Binding an arginine-rich site on an Fe-S oxidoreductase

How does an antibody grip a surface that is both charged and greasy? This site on an Fe-S oxidoreductase from an Actinomycetota bacterium sets a run of arginines beside hydrophobic side chains and a helix of mixed charge. Covering charged groups takes away their water, and a binder has to repay that cost.

The target sequence is: MDAVVLLNTINLTSGVGFLLAGAAGCTVRRRGRFWEATGYAWRHPRAAAFTVGSVVISRDRLSEGVWRHEESHIRQYAVLGPAFWPAYALACGWSWLRTGDWWSRNAFERRAGLSAGGYRERPVRRFARRSRPGEPAAGAVTA

The starting antibody Fv, numbered sequentially along each chain, is: VH: QVQLQESGPGLVKPSQTLSLTCTVSAYSISLGYLWNWIRQHPGKGLEWIGYIFLNDITDYNPSLKSRVTISRDTSKNQFSLKLSSVTAADTAVYYCAREETGYGFDSWGQGTTLTVSS VL: DIQMTQSPSSLSASVGDRVTITCRASQNVYDYLAWYQQKPGKVPKPLIYSASSLESGVPSRFSGSGSGTDFTLTISSLQPEDVATYFCHQTYYSEQTFGAGTKLELK

Here is the predicted structure of the unmutated complex.
């Protein structure tokens, strides 16, 4: 049994991913050791794709580069389980405090490869003042 | 050790619907494996038909998709293949097989021969 | 619609020979490739998974190599019981596809 697949089953994050894909009416097909759920039509999240456990949910079929970015989030879910969501939110907040961009310095997105996810890395600011929240570039994906 | 056994008619007439059942023992089909159907035409190679997974997630060979349905009955630990509108081209040995996702087929049934003849 | 091209389609070799069978994918399948052995009148038997990992109980004379699009199954010293047809199988995409097979015979 693949350890990532097992961990995401035991920690229940893949169960959430399959339930969400089913509720949203997605077509679910396997890709490698994981699952791609396409046809996501709900308004939120606004990204082109996002990952829940071992399930990558997207509006359209993903290119190989974007898919491999989301695979990194699958592994992050295996390490953290349901705690991934609050940890990701904290990392987004930290990125905002440092750069004014919610995503470009997020540790989870940096490990997944920012350019594959459609984000741009921004310089770290030295004086903490909130600028407008950064939005993902068109076609960007989130966890 | 998981064991798979195919059952069904040996002979069907053209235009009928083929129905095959795979009975699984020593493992529950409710665990996280993919349950596949594969066929082999006389003297030829292997052709994947489709799989069923948890929550009845299915996928099928595009060339057969319009005619095939795979389903499962977890209370009987069985999964089934229905292939509609059969022709002589559907004559083959049909196998069921277990797959751990991305690792290929680790356990195969014995196969059951289907002949489509008028 | 990923195509798996297997070569040769058949070959004959003597006991003790080194036998090499190749498989080419039309697209990158990384290491998601399996090999099966089908003896005459029998069901396919798994040999190799993940391109190079030997299934339990498979003799060490069998080995697999390759990644991406080009893969090789090698039998280091052919034995009489290795007479079979060998198939490759890509396991990356949801649509499963197989090579056409290589029929191996003794001279």
């Amino acid at each position: 049994m693949d350890a990532v697949v097992l961990l995401n089953t035991i920690n229940l994050t893949s169960g959430v991913g399959f339930l969400l894909a089913g509720a949203a009416g997605c077509t679910v097909r396997r890709r490698g050791r994981f699952w791609e759920a396409t046809g996501y039509a709900w308004r939120h999240p606004r990204a082109a794709a996002f990952t829940v456990g071992s399930v990558v949910i997207s509006r359209d079929r993903l290119s190989e580069g974007v898919w491999r970015h989301e695979e990194s989030h699958i592994r992050q879910y295996a390490v953290l389980g349901p705690a991934f969501w609050p940890a990701y939110a904290l990392a987004c907040g930290w990125s905002w405090l440092r750069t004014g961009d919610w995503w470009s310095r997020n540790a989870f997105e940096r490990r997944a490869g920012l350019s594959a996810g459609g984000y741009r890395e921004r310089p770290v600011r030295r004086f903490a003042r909130r600028s407008r929240p950064g939005e993902p570039a068109a076609g960007a994906v989130t966890a | 050790q998981v064991q798979l056994q195919e059952s069904g008619p040996g002979l069907v007439k053209p235009s009928q619907t083929l129905s095959l059942t795979c009975t699984v023992s020593a493992y529950s089909i409710s665990l996280g494996y993919l349950w596949n159907w594969i066929r082999q035409h006389p003297g030829k190679g292997l052709e994947w038909i489709g799989y069923i997974f948890l929550n009845d997630i299915t996928d099928y060979n595009p060339s057969l998709k319009s005619r095939v349905t795979i389903s499962r009955d977890t209370s009987k630990n069985q999964f089934s293949l229905k292939l509609s509108s059969v022709t002589a081209a559907d004559t083959a040995v049909y196998y069921c097989a277990r797959e751990e996702t991305g690792y290929g087929f680790d356990s195969w049934g014995q196969g059951t021969t289907l002949t489509v003849s008028s | 619609d990923i195509q798996m091209t297997q070569s040769p389609s058949s070959l004959s070799a003597s006991v003790g020979d080194r036998v090499t069978i190749t498989c080419r994918a039309s697209q990158n399948v990384y290491d998601y490739l399996a090999w099966y052995q089908q003896k005459p009148g029998k069901v396919p038997k798994p040999l190799i998974y993940s391109a190079s990992s030997l299934e339990s109980g498979v003799p060490s004379r069998f080995s697999g190599s390759g990644s991406g699009t080009d893969f090789t199954l090698t039998i280091s010293s052919l034995q009489p019981e290795d007479v079979a047809t060998y198939f490759c199988h890509q396991t990356y995409y949801s649509e499963q596809t197989f090579g056409a097979g290589t029929k191996l015979e003794l001279k």

All structures and outcomes here come from computation, and none is measured in an experiment. Each step mutates the baseline, the best design so far, and is compared with it.

What happens with heavy-chain Asn55Lys, in CDR-H2, where the asparagine only grazes target Phe18? By the model, the mutant is more likely to bind, and it becomes the baseline. The lysine has no lasting contact with the target, while the backbone of light-chain Tyr92 gains a hydrogen bond to target Arg30. The local contacts do not explain the improvement.

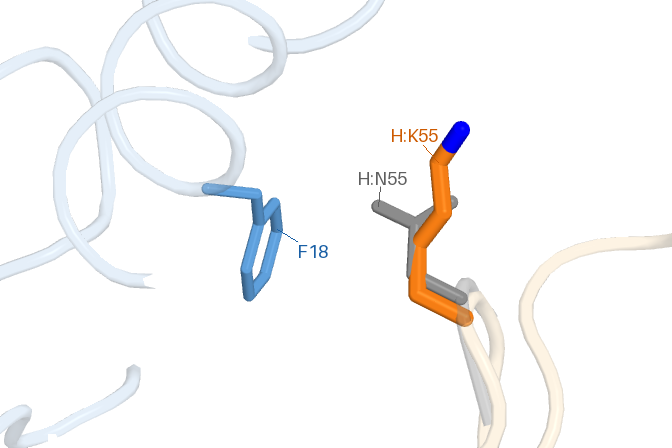
Heavy-chain Asn55Lys is shown near target Phe18, with the old side chain gray, the new one orange and target residues blue. Throughout, dashed lines are the polar contacts of just the one model drawn; the text goes by what most predictions agree on, which may be fewer bonds.

How does light-chain Tyr93Asn fare, given that this CDR-L3 tyrosine hydrogen-bonds to target Arg30 through its backbone? The predicted chance of binding is about the same, so the baseline stays. Asparagine makes the same bond, presumably because a backbone contact does not require the ring.

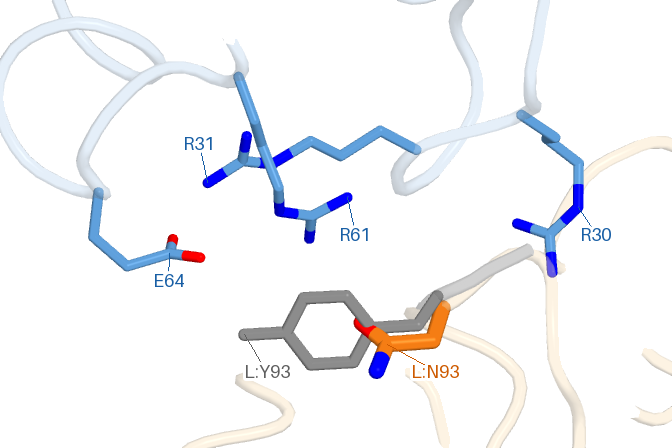
Light-chain Tyr93Asn is shown with target Arg30, Arg31, Arg61 and Glu64.

What about the same exchange in CDR-L1, light-chain Tyr32Asn, where the tyrosine lies against target Gly32 and Arg33 and hydrogen-bonds to the latter? The model finds this design less likely to bind, and it is dropped. Asparagine scarcely reaches Arg33, and the backbone bond from light-chain Tyr92 to target Arg30 is lost. Here the side chain itself seems to do the work, and a short amide cannot cover the same surface.

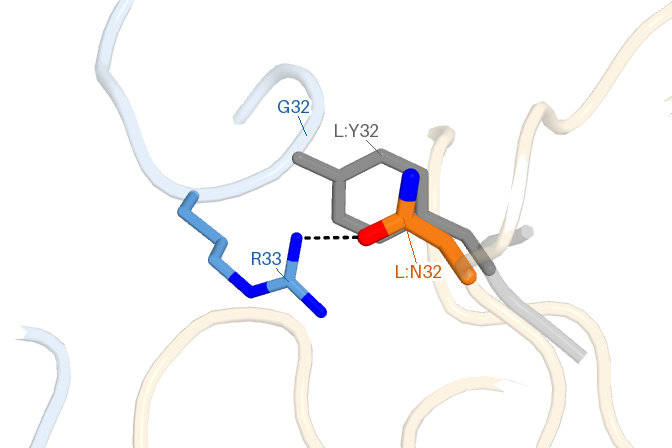
Light-chain Tyr32Asn is shown with target Gly32 and Arg33.

What follows from heavy-chain Thr58Ser, which takes a methyl group from a CDR-H2 residue that just brushes target Val28? Binding is about as likely as before in the model, and threonine stays. Serine brushes Val28 too, and neighboring heavy-chain Ile57 picks up contact with target Trp35. The methyl group appears to contribute little.

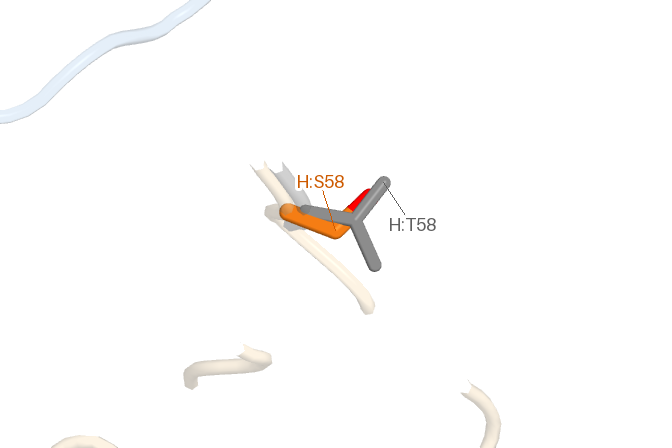
Heavy-chain Thr58Ser is shown with no target residue close enough to be drawn.

Heavy-chain Tyr51, also in CDR-H2, rests on target Trp35 and hydrogen-bonds to the backbone of target Arg30. What does Tyr51Asp do? It leaves the design far less likely to bind, by the model, and is discarded. The complex cannot be placed reliably, so no new contacts can be described. An acid might seem to suit an arginine, but the original bond is to the backbone, and aspartate probably lacks both the reach for it and the surface to cover tryptophan.

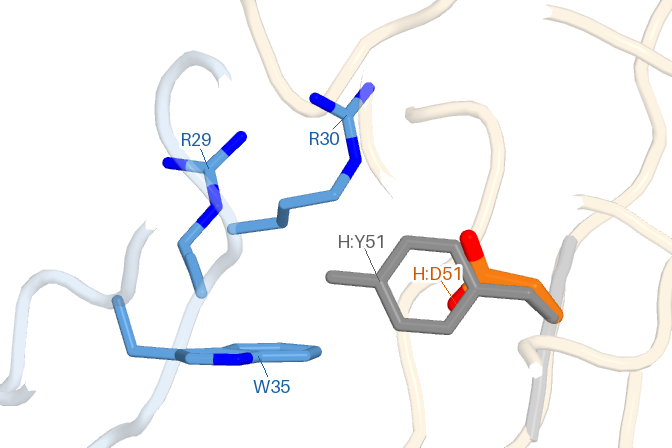
Heavy-chain Tyr51Asp is laid onto the baseline's pose beside target Arg29, Arg30 and Trp35.

And heavy-chain Tyr51Asn, which offers a neutral amide in place of that same ring and hydrogen bond? Again the model makes binding far less likely, and tyrosine remains. This mutant has no trustworthy pose either. Negative charge alone therefore seems an inadequate explanation for the aspartate result, since what both mutants share is the missing tyrosine.

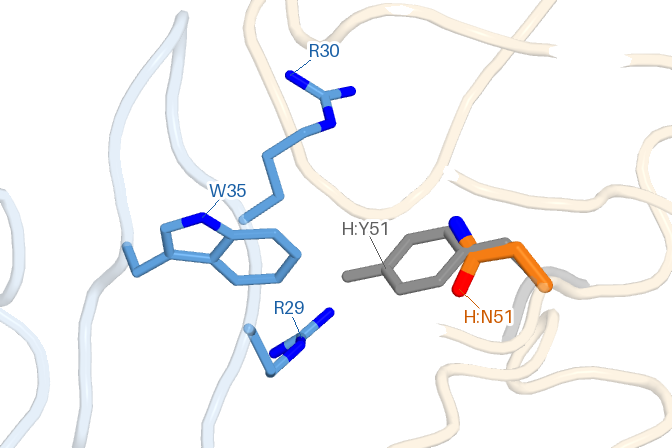
Heavy-chain Tyr51Asn is laid onto the baseline's pose beside target Arg29, Arg30 and Trp35.

Target Trp35 also touches a leucine in CDR-H1. What comes of making it smaller and more polar, with heavy-chain Leu34Thr? This design is more likely to bind, by the model, and takes over as the baseline. Threonine still lies against Trp35, while light-chain Tyr92 and Tyr93 lose their backbone bonds to target Arg30. A compact side chain may fit more easily here, although the contacts do not account for the gain.

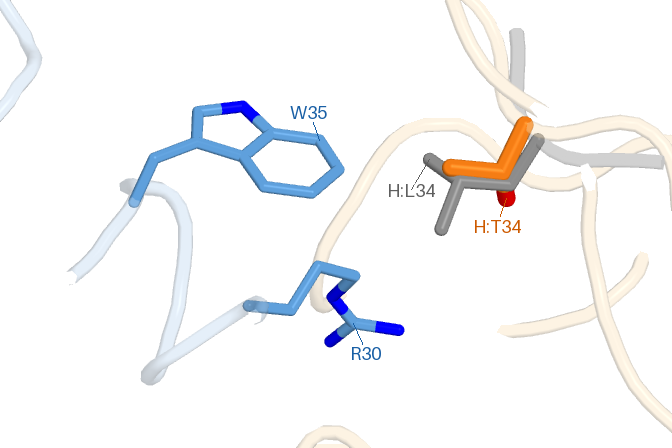
Heavy-chain Leu34Thr is shown with target Arg30 and Trp35.

In CDR-L3, light-chain Tyr92 covers target Arg31 and Gly32, bonds backbone to backbone with Gly32, and hydrogen-bonds to target Glu64. How does Tyr92Asp compare? Binding becomes less likely in the model, so the mutation is left behind. Aspartate keeps the backbone pairing and adds a bond to the Gly32 backbone, but gives up the packing and the bond to Glu64. Light-chain Tyr30 now leans on Glu64, while heavy-chain Asp59 loses its packing against target Arg29 and light-chain Ser94 loses a bond to the target Arg30 backbone. The broad ring probably offers more here than a charge does.

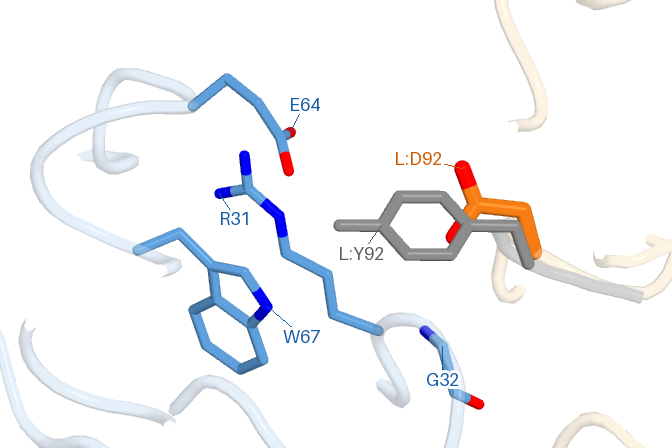
Light-chain Tyr92Asp is shown with target Arg31, Gly32, Glu64 and Trp67.

What should we expect of light-chain Tyr30Arg, which puts a positive charge where a CDR-L1 tyrosine hydrogen-bonds to target Glu64? The model judges the mutant more likely to bind, and it is carried forward as the baseline. The new arginine forms salt bridges with target Glu64 and Glu71 and lies against target Arg68. Pairing with the helix's glutamates apparently outweighs having a like charge nearby. Even an arginine-rich site can have an acidic corner.

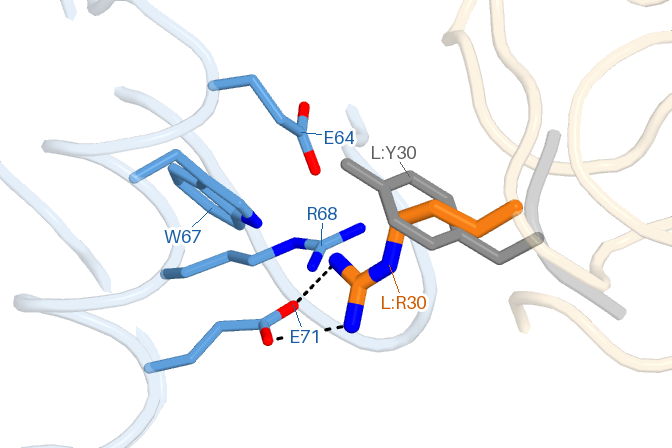
Light-chain Tyr30Arg is shown with target Glu64, Trp67, Arg68 and Glu71.

What about heavy-chain Ile57Asp, where the CDR-H2 isoleucine nestles against target Phe18 and Val28? By the model, the result is far less likely to bind, and it is set aside. Aspartate holds no stable contact. Elsewhere, heavy-chain Lys65 comes near the like charge of target Arg29, heavy-chain Gly102 gains a backbone bond with target Gly32, and light-chain Ser94 loses a bond to the target Arg30 backbone. The likely cause is that a hydrophobic patch offers a carboxylate nothing in exchange for its water.

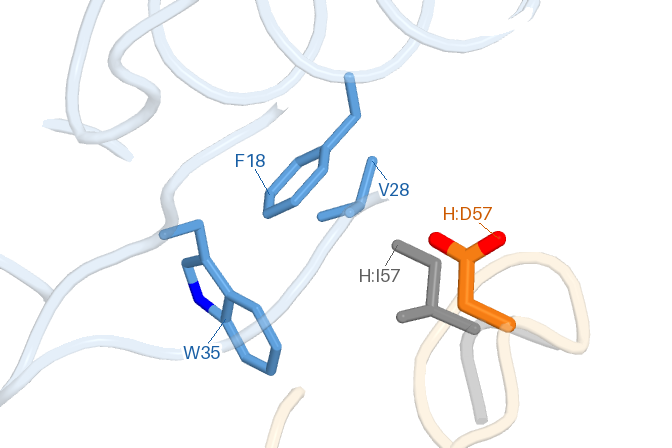
Heavy-chain Ile57Asp is shown with target Phe18, Val28 and Trp35.

Light-chain Tyr93 now only skims target Arg30 and Arg61. What does Tyr93Glu bring? The modelled likelihood of binding hardly moves, and the baseline is kept. Glutamate does form a salt bridge with Arg61, but the attraction may only just repay the lost hydration. Together with the asparagine result, this suggests a tolerant position.

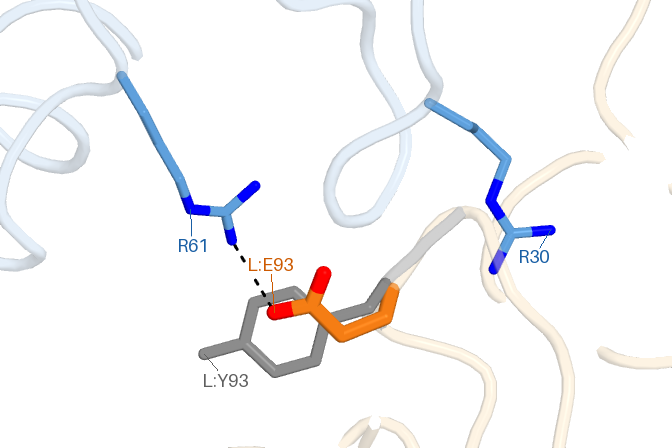
Light-chain Tyr93Glu is shown with target Arg30 and Arg61.

Next door, light-chain Ser94 sits against target Arg29 and Arg30, bonding to the Arg30 backbone through both its own backbone and its side chain. What if it grows, as in Ser94Gln? That design is less likely to bind, by the model, and serine is retained. Glutamine still touches Arg29 and hydrogen-bonds to target Arg61, and heavy-chain Gly102 gains a backbone bond with target Gly32, but this position's contacts with Arg30 disappear. A small residue probably lets the two backbones approach closely.

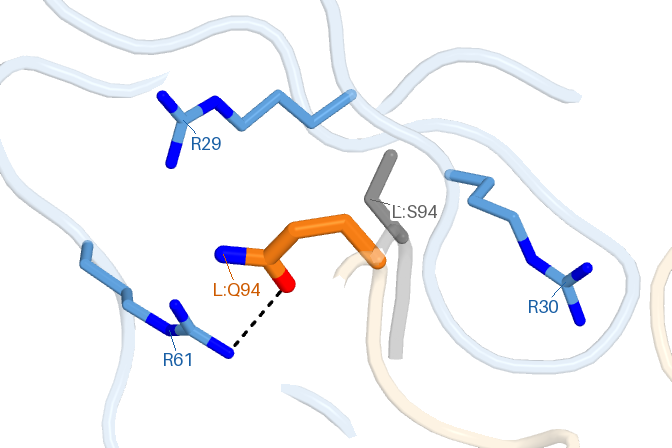
Light-chain Ser94Gln is shown with target Arg29, Arg30 and Arg61.

How does the design respond to heavy-chain Glu99Ser, at a CDR-H3 glutamate that forms a salt bridge with target Arg30? Binding is predicted to be far less likely, and glutamate stays. No dependable arrangement of the complex emerges. Serine has neither the charge nor the length, so a reasonable inference is that this arginine needs its counter-charge once the antibody surrounds it.

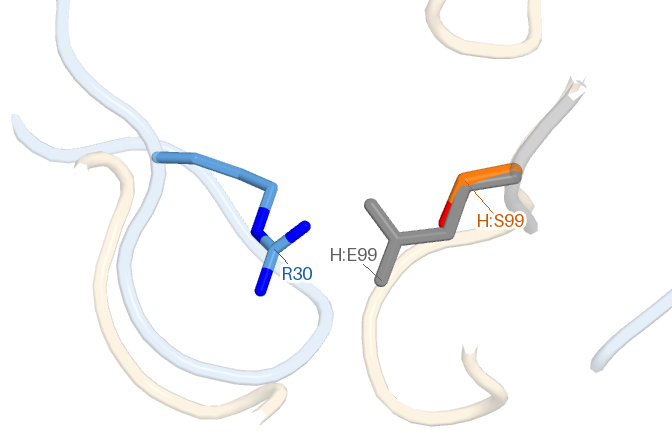
Heavy-chain Glu99Ser is laid onto the baseline's pose beside target Arg30.

What of light-chain Thr91Asp, in CDR-L3, where the threonine's backbone hydrogen-bonds to the same target Arg30? The model rates it about equally likely to bind, leaving the baseline unchanged. Aspartate keeps the backbone bond and adds a salt bridge to Arg30. With heavy-chain Glu99 already there, another acid may have little to add.

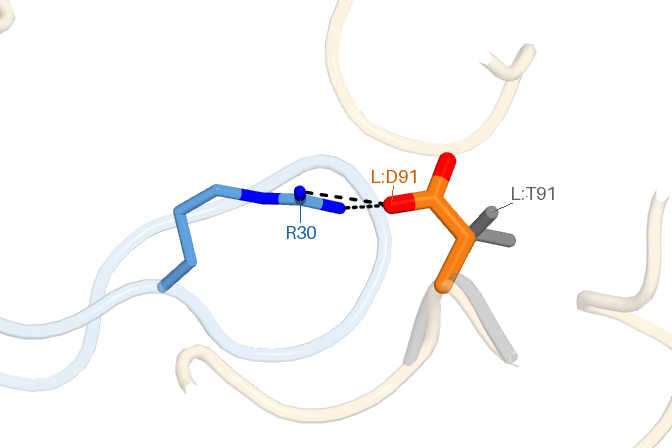
Light-chain Thr91Asp is shown with target Arg30.

Heavy-chain Tyr51 now lies against both target Arg30 and Trp35, still bonded to the Arg30 backbone. How does a long hydrogen-bond donor fare there, in Tyr51Arg? It is far less likely to bind, by the model, and is not adopted. Its pose is too uncertain to yield contacts. Repulsion from the target's arginines may contribute, but acidic, neutral and basic replacements all fare badly, which points to the shape and hydroxyl of tyrosine itself.

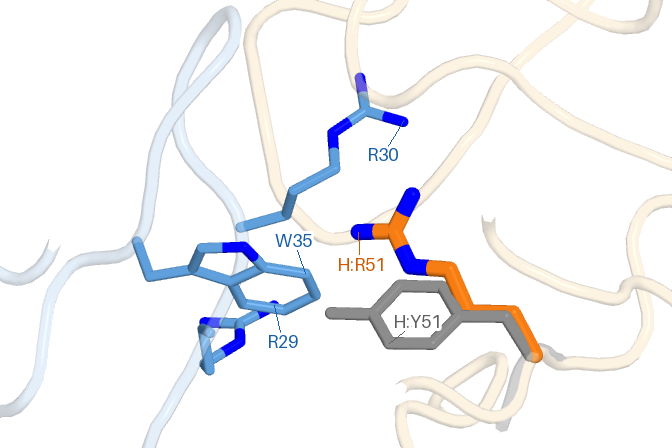
Heavy-chain Tyr51Arg is laid onto the baseline's pose beside target Arg29, Arg30 and Trp35.

The best design overall carries heavy-chain Leu34Thr/Asn55Lys and light-chain Tyr30Arg. By the model it is far more likely to bind than the starting antibody, and its interface is predicted with confidence.

Its sequence is: VH: QVQLQESGPGLVKPSQTLSLTCTVSAYSISLGYTWNWIRQHPGKGLEWIGYIFLKDITDYNPSLKSRVTISRDTSKNQFSLKLSSVTAADTAVYYCAREETGYGFDSWGQGTTLTVSS VL: DIQMTQSPSSLSASVGDRVTITCRASQNVRDYLAWYQQKPGKVPKPLIYSASSLESGVPSRFSGSGSGTDFTLTISSLQPEDVATYFCHQTYYSEQTFGAGTKLELK

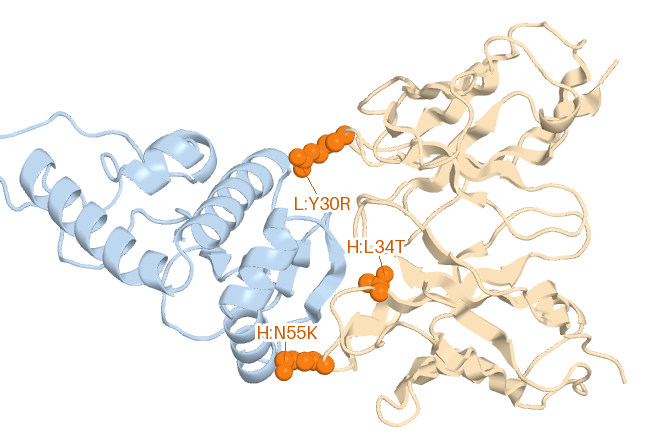
The whole final complex is shown with the target pale blue, the binder pale orange and the side chains that differ from the start as orange spheres.

So what does this target want from a binder? Around target Arg30, the predictions favor an acid at heavy-chain 99, tyrosine at heavy-chain 51 to span the backbone and target Trp35, and a small serine at light-chain 94. They favor a hydrophobic side chain at heavy-chain 57 against target Phe18 and Val28, and aromatic rings at light-chain 32 and 92 along target Arg31 to Arg33. Arginine at light-chain 30 suits target Glu64 and Glu71. Threonine at heavy-chain 34 and lysine at heavy-chain 55 are also preferred, for less evident reasons.

The predictions argue against trading those rings for short polar groups, putting an acid on the hydrophobic patch, enlarging light-chain Ser94 or removing the counter-charge of target Arg30. Extra salt bridges from light-chain 91 or 93 bring no clear predicted gain, so each charge is best judged by its immediate neighbors and by what it replaces.